Side-chain substitutions in an antibody Fv directed at the growth inhibitor PemK

The starting design was an antibody Fv that lay across the strands and loops of the growth inhibitor PemK from Rhodospirillales. All structures and binding outcomes described here were computed, not measured.

Target sequence: MPGFEVWDLLKVPFPYTNRPVRQHRPALVVRVVQSAGAPDLLWVLMVTSSSHRRWADDIDIDDFRAAGLPAPSMVRTAKIATIEAADAQRIGTLPAEHREAVMQVVAVLSSSLRDGCPPGQ

Starting design: VH: EVQLVESGGSVVQPGRALRLSCAASGITVSDYDMYWVRQAPGKGLEWLGYILAILGRTYYADSVKGRFTISRDNSKNTLYLQMNSLRIEDTAVYYCAKDLHLYGGFISYMDVWGQGTTVTVSS VL: QSVLTQPRSVSGSPGQSVTISCTGTSSDVDDYDYVSWYQQHPGKAPKFMIYDNSVRASGVPDRFSGSKSGNTASLIISGLQAEDEADYYCSSEGPNPTVVFGGGTQLTVL

Structure prediction before any mutation:
């Protein structure tokens, strides 16, 4: 698979389960986790419609077309999920003007990687 | 084969503190989002908060925010609920639960629950 | 008050079907509010039954089904059996990063 990068916007299976996938949703890469001998993993935030009920730390994407998104959207920063890179397809990238706001909410991620987080490393 | 076993429930006076434990087997507790839920006598379920697998970020219900703290000890494979400034309305059975998704999902699905531990707050 | 409203009780006879509703408040149980259902027998921990509105958890009999239409999710139990007598809770994402449960529905099998 081609490498993914932080700030890539993805199309991912949703809900992300071991069961048959019903739909795909956009997601934002905030970390790429690579281990020798194990599948590459991505830490992602949900990207959802701006018409969805807003949570306190949601971040609007002002120029959603530049991001590769079809409609007004926001980044939901409250929950971080993990997916396998092989399950994802790149659809765009987060515009630079939003990166600092997301980084401030998730900044501890890059300096605080927990040992043993994925059991498959 | 996944099991969660809560302990530490007791009878305490208002204003006191108490720490509950949730010992996990069959999983590594830090690999899952983990939850605390309580149930007052004769009442429904009340979600209290969670700790995310990734980076141990915590979120709390407004009813306990500032008084309760969720943590975990990976060396003991144990989840904790530290309860401070206990009130009579904190009387309940306290459950821990694990999320369905390894390393966390977008939606909270509590697929395995412990059997609960009872906290009674009375003077 | 809970943002998810369930009837306090429902009843049915063995072999019949019942429906337990779970309705969001003036806010929405919309396309992004995924509902789960839990069963609780007296003195026992809740048991995970349905998630993603309609997906049965592992080991749950196919007489349990779920659906969602608009801001109302439904748990349907067909072919009622005595052991189905329990309390049933819906759950969804709440406002802000919280999780909410409905008030619970007591099912009696007569």
């Amino acid at each position: 698979m081609p490498g993914f990068e932080v700030w890539d916007l993805l199309k991912v299976p949703f809900p992300y389960t071991n069961r048959p996938v019903r739909q795909h949703r956009p997601a934002l890469v905030v970390r790429v986790v690579q281990s020798a001998g194990a599948p590459d993993l991505l830490w992602v935030l949900m990207v959802t419609s701006s018409s969805h009920r807003r949570w306190a730390d949601d971040i609007d994407i002002d120029d959603f077309r530049a991001a590769g998104l079809p409609a007004p959207s926001m980044v939901r920063t409250a929950k971080i999920a993990t997916i396998e890179a092989a399950d994802a397809q790149r659809i765009g990238t987060l515009p630079a003007e939003h990166r600092e706001a997301v980084m401030q909410v998730v900044a501890v991620l890059s300096s605080s990687l927990r040992d043993g987080c994925p059991p498959g490393q | 084969e996944v099991q969660l076993v809560e302990s530490g429930g007791s009878v305490v006076q208002p204003g006191r503190a108490l720490r509950l434990s949730c010992a996990a087997s069959g999983i590594t507790v830090s690999d899952y989002d983990m939850y605390w839920v309580r149930q007052a006598p004769g009442k429904g379920l009340e979600w209290l908060g969670y700790i995310l697998a990734i980076l141990g970020r915590t979120y709390y219900a407004d009813s306990v925010k500032g008084r309760f703290t969720i943590s975990r000890d990976n060396s003991k494979n144990t989840l904790y609920l530290q309860m401070n400034s206990l009130r009579i309305e904190d009387t309940a059975v306290y459950y821990c639960a694990k999320d369905l998704h390894l390393y966390g999902g977008f939606i909270s699905y509590m697929d395995v629950w412990g059997q609960g531990t009872t906290v009674t707050v009375s003077s | 008050q809970s943002v998810l409203t369930q009837p306090r009780s429902v009843s049915g006879s063995p072999g019949q079907s019942v429906t337990i509703s779970c309705t969001g408040t003036s806010s929405d149980v919309d396309d992004y509010d995924y509902v789960s259902w839990y069963q609780q027998h007296p003195g026992k921990a809740p048991k995970f039954m349905i998630y993603d509105n309609s997906v049965r958890a592992s080991g749950v009999p196919d007489r349990f089904s779920g659906s969602k239409s608009g801001n109302t999710a439904s748990l349907i139990i067909s072919g009622l059996q005595a052991e189905d007598e329990a309390d049933y809770y819906c759950s969804s994402e709440g406002p802000n990063p919280t999780v909410v449960f409905g008030g619970g529905t007591q099912l009696t099998v007569l």

Residues were numbered sequentially along each chain, without an antibody numbering scheme. In CDR-H3, heavy Phe106 rested against target Val12, Phe14, Val44, Met46 and Ala81, while heavy Tyr103 and Gly104 hydrogen bonded to target Thr82. CDR-H2 covered target Trp43 and Ile80, and the light chain reached from target Phe14 to Trp55. Each mutant was built on the best design so far, termed the template.

Heavy Tyr103Val replaced a residue that packed against target Leu41 and Thr82 and bonded to the latter through its backbone. The mutant ranked lower than the template. Valine kept only the Thr82 packing, and the neighbouring heavy Gly104 also lost its hydrogen bond. The short, branched side chain probably covered less surface and disturbed the backbone pairing.

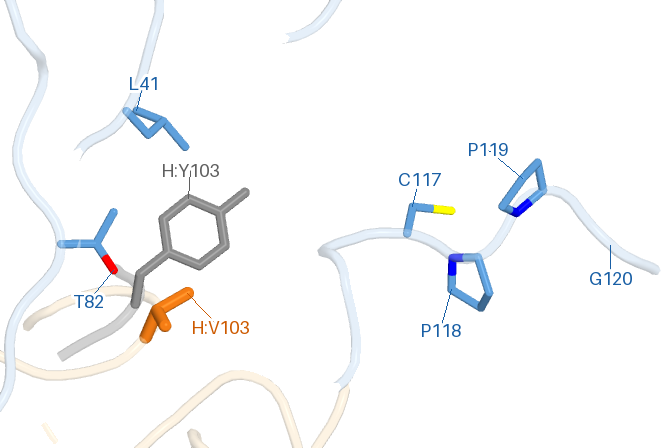
Heavy Tyr103Val near target Leu41 and Thr82, with the old side chain in gray, the new one in orange and target residues in blue. The close-ups each come from a single predicted structure, whose polar contacts are dashed; the text counts only contacts that most of the models share.

Light Tyr32Asp altered a CDR-L1 residue with no consistent target contact. This mutant outperformed the template in silico and took its place. The aspartate formed a salt bridge with target Arg25 and packed against His52, while light Glu93 gained bonds to target His52 and Arg76. A carboxylate apparently suited this basic patch.

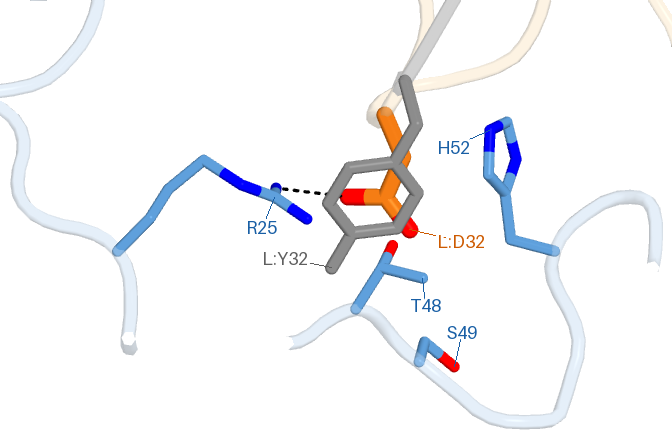
Light Tyr32Asp beside target Arg25 and His52.

Heavy Arg57Tyr, Tyr103Trp and Ser108Asn were introduced together. Arg57 had bonded to the target Thr77 backbone and touched Leu109, Tyr103 had engaged target Thr82 and Pro119, and Ser108 had grazed target Lys79. The combination ranked lower. Although the tryptophan reached target Tyr16, Leu41 and Glu84 and the asparagine bonded to Lys79, the tyrosine only packed against target Val108. Heavy Gly104 lost its Thr82 bond and heavy Asp33 its salt bridge to Lys79, losses that may have outweighed the added packing.

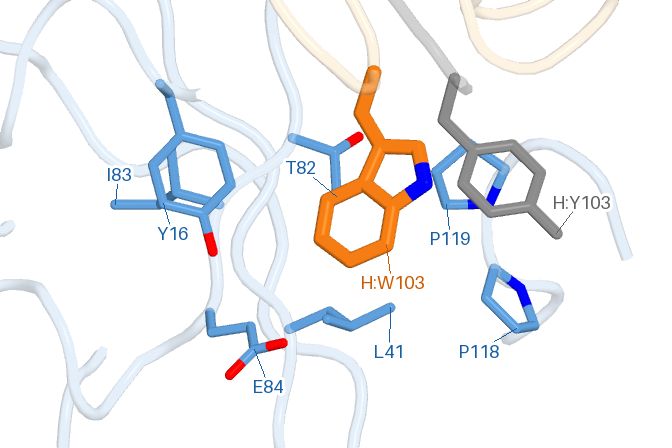
Heavy Tyr103Trp among target Tyr16, Leu41, Thr82 and Glu84.

Heavy Ile54Leu exchanged the CDR-H2 side chain lying on target Trp43 and Ile80. The ranking was essentially unchanged, and the template was retained. Leucine preserved both contacts and added target Pro119, suggesting that this hydrophobic surface accepted either isomer.

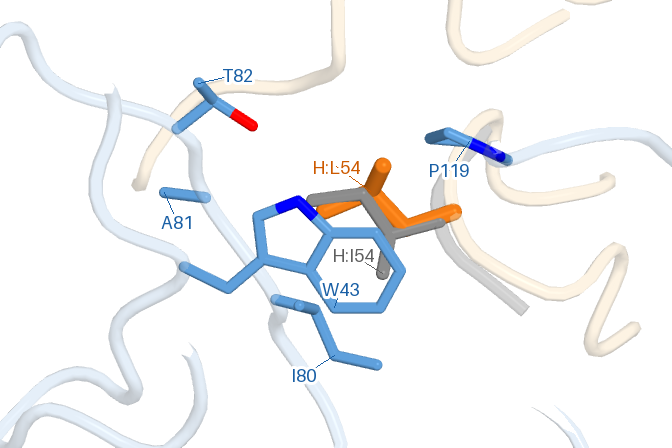
Heavy Ile54Leu against target Trp43, Ile80 and Pro119.

In CDR-L3, light Gly94Leu replaced a glycine whose backbone bonded to target Trp55. The mutant underperformed in silico. Leucine made no lasting contact, and the hydrogen bond between light Asp30 and target His52 also disappeared. The loop may have needed the flexibility of glycine to present its backbone.

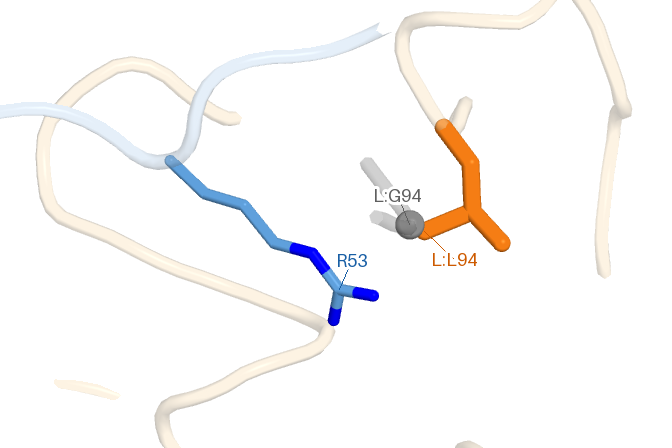
Light Gly94Leu near target Arg53.

Heavy Leu102Pro and Ser108Pro were combined with the reversion light Asp32Tyr. Leu102 had no stable contact, Ser108 brushed target Lys79, and Asp32 engaged target Arg25 and His52. This mutant ranked below the template. The prolines added no contacts of their own, the tyrosine packed against Arg25 and His52 without a salt bridge, and heavy Gly104 lost its Thr82 bond. Removing the charge probably contributed, given the earlier single substitution, although the prolines may also have strained CDR-H3.

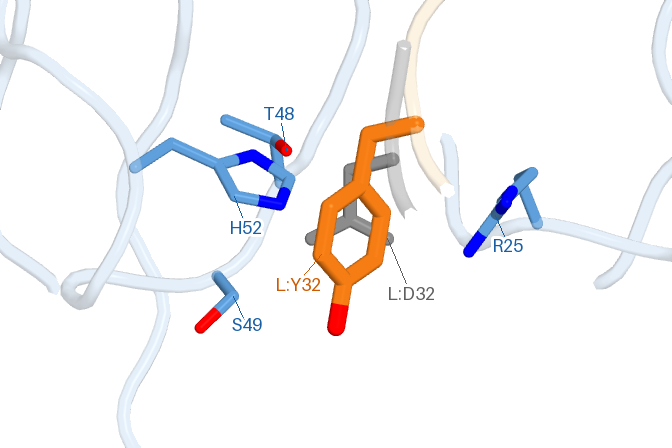
Light Asp32Tyr beside target Arg25 and His52.

Heavy Ile54Leu was then paired with heavy Leu100Ile and light Asp52Ser. Ile54 had lain on target Trp43 and Ile80, Asp52 had touched target Pro15, and Leu100 had no regular partner. The mutant ranked higher and became the template. All three positions kept their previous contact patterns, and light Asp30 gained packing against target His52, which did little to explain the result. Since Ile54Leu alone had been neutral, the benefit presumably involved the other substitutions or their combination.

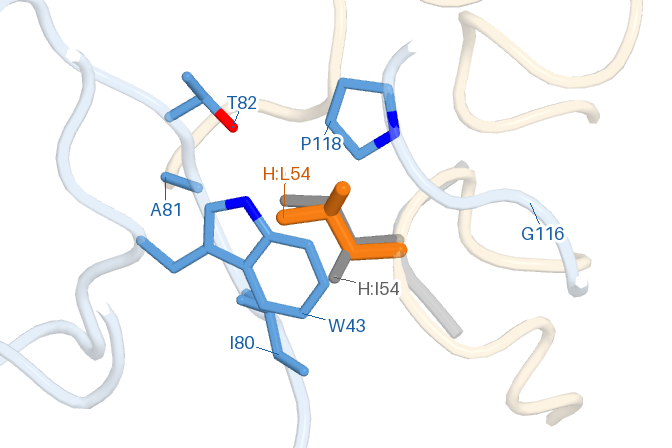
Heavy Ile54Leu next to target Trp43 and Ile80.

Another mutant carried heavy Gly104Pro, heavy Ile107Tyr and light Gly94Asp. Gly104 had paired with the target Thr82 backbone, Ile107 had packed against target Phe14, and Gly94 had bonded to target Arg53 and Trp55. It ranked far lower, and no reliable binding pose was predicted. Replacing both glycines plausibly disrupted the backbone bonding of both loops, but the individual effects could not be separated.

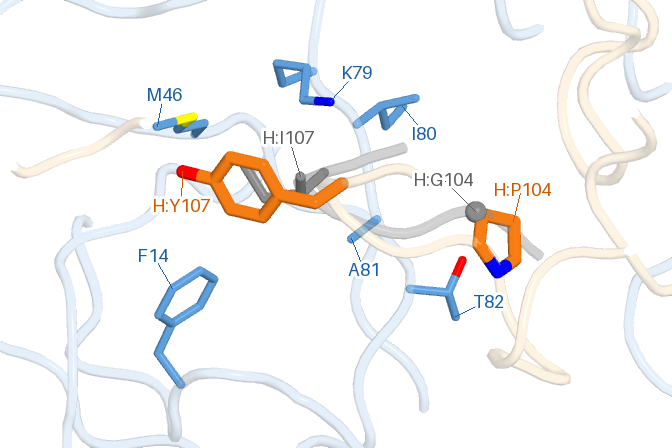
Heavy Ile107Tyr and Gly104Pro near target Phe14, Met46 and Thr82.

Heavy Leu54Asn, heavy Gly105Asp and light Asn96Gly were tested together. Leu54 had covered target Trp43 and Ile80, Gly105 had skimmed target Lys79 to Ala81, and the Asn96 backbone had bonded to target Trp55. The mutant underperformed by a wide margin in silico. The pose shifted, with Asp105 meeting target Pro15 and Tyr16, Asn54 and Gly96 making only glancing contact, and heavy Tyr103 losing its Thr82 bond. Polar side chains on a largely hydrophobic surface may have displaced the heavy chain.

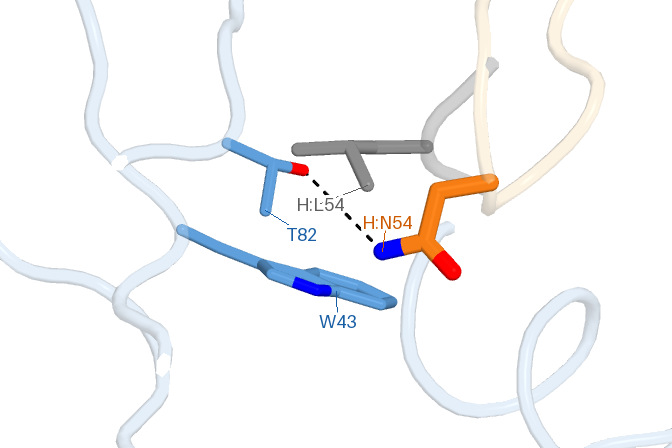
Heavy Leu54Asn near target Trp43 and Thr82, with the old binder superimposed on the new pose.

Heavy Arg57Met removed an arginine that, in this template, formed a salt bridge with target Asp57 and bonded to the Thr77 backbone. A lower ranking resulted. Methionine only brushed target Leu109, and, being uncharged and lacking a donor group, could reproduce neither polar interaction, which probably accounted for the decline.

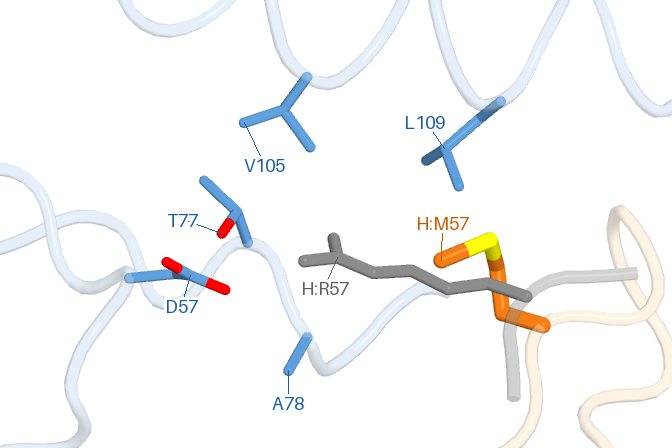
Heavy Arg57Met near target Asp57, Thr77 and Leu109.

Heavy Leu54Ala shortened the side chain resting on target Trp43 and Ile80. The template outperformed this mutant in silico. Alanine still touched Ile80 but no longer reached Trp43, suggesting that the position needed the bulk of leucine or isoleucine.

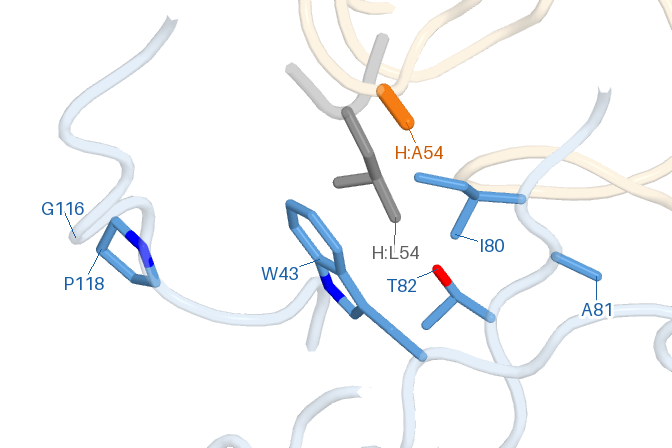
Heavy Leu54Ala opposite target Trp43 and Ile80.

Heavy Gly104Trp altered the glycine paired with the target Thr82 backbone. It ranked far below the template, and no pose could be assigned with confidence. The close approach of the two backbones probably left no room for an indole ring.

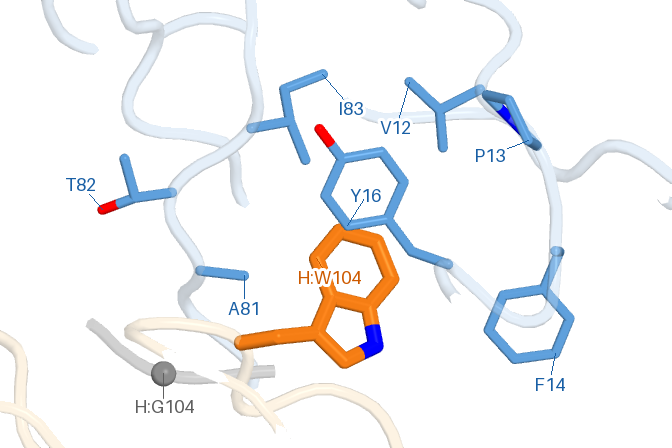
Heavy Gly104Trp near target Phe14, Tyr16 and Thr82.

In CDR-H1, heavy Ser30Leu changed a residue without a persistent target contact. The mutant ranked higher and was adopted as the template. The Leu30 backbone bonded to target Arg114, heavy Tyr59 bonded to the target Ala78 backbone, and heavy Ile100 packed against target Thr17, although the heavy Asp33 salt bridge to Lys79 was lost. Because the new bond at Leu30 came from the backbone, the side chain may have acted indirectly by repositioning the loop.

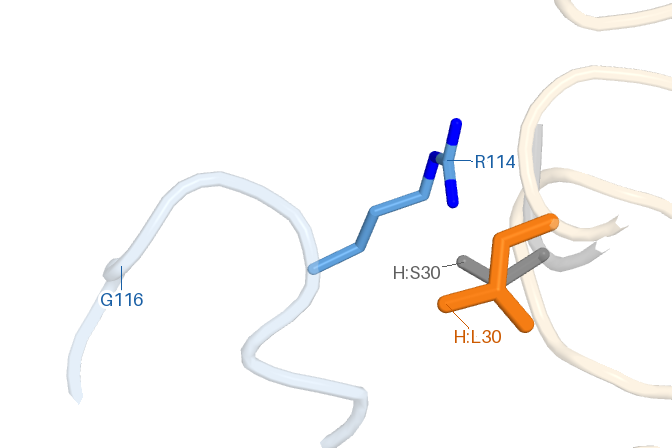
Heavy Ser30Leu near target Arg114.

Heavy Ile107Pro was combined with light Asp30Val and light Tyr51Arg. Ile107 had touched target Phe14, Asp30 had bonded to target His52 and Arg53, and the framework residue Tyr51 had engaged target Pro15 and Thr17. This mutant greatly underperformed in silico and yielded no dependable pose. A constrained CDR-H3, a lost carboxylate and a positive charge near target Arg19 could each have contributed.

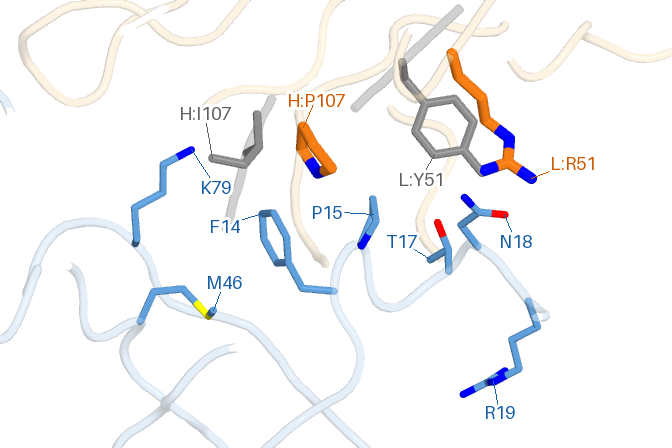
Light Tyr51Arg and heavy Ile107Pro near target Phe14, Pro15, Thr17 and Arg19.

The best design overall carried heavy Ser30Leu, Ile54Leu and Leu100Ile with light Tyr32Asp and Asp52Ser. It ranked far higher than the starting design, and its interface was predicted with confidence.

Final design: VH: EVQLVESGGSVVQPGRALRLSCAASGITVLDYDMYWVRQAPGKGLEWLGYILALLGRTYYADSVKGRFTISRDNSKNTLYLQMNSLRIEDTAVYYCAKDIHLYGGFISYMDVWGQGTTVTVSS VL: QSVLTQPRSVSGSPGQSVTISCTGTSSDVDDDDYVSWYQQHPGKAPKFMIYSNSVRASGVPDRFSGSKSGNTASLIISGLQAEDEADYYCSSEGPNPTVVFGGGTQLTVL

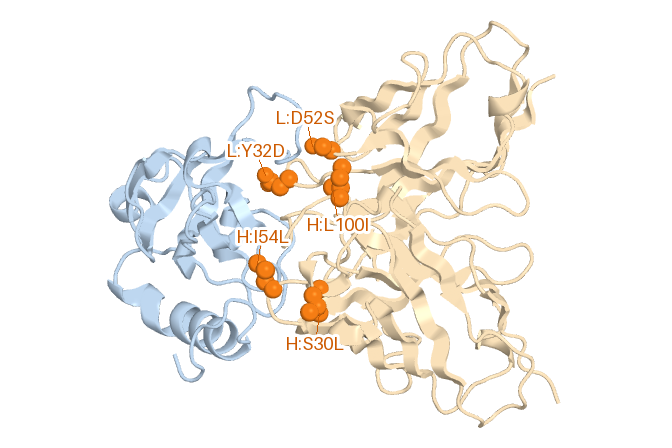
The final complex, with the target in pale blue, the binder in pale orange and side chains that differ from the start as orange spheres.

Taken together, the predictions favored a hydrophobic heavy-chain core, with tyrosine at heavy 103 and glycine at heavy 104 bonding to target Thr82, and leucine or isoleucine at heavy 54 covering target Trp43 and Ile80. Heavy Phe106, never substituted, sat centrally against target Phe14, Val44 and Met46. They also favored acidic light-chain residues facing target Arg25, His52, Arg53 and Arg76, glycine at light 94, leucine at heavy 30 and arginine at heavy 57, although the salt bridges of light Asp32 and heavy Arg57 were not seen in the final model. They disfavored bulk at heavy 104 or light 94 and shorter side chains at heavy 54 or 103. Prolines introduced into CDR-H3 also appeared unfavorable, though they were tested only alongside other substitutions.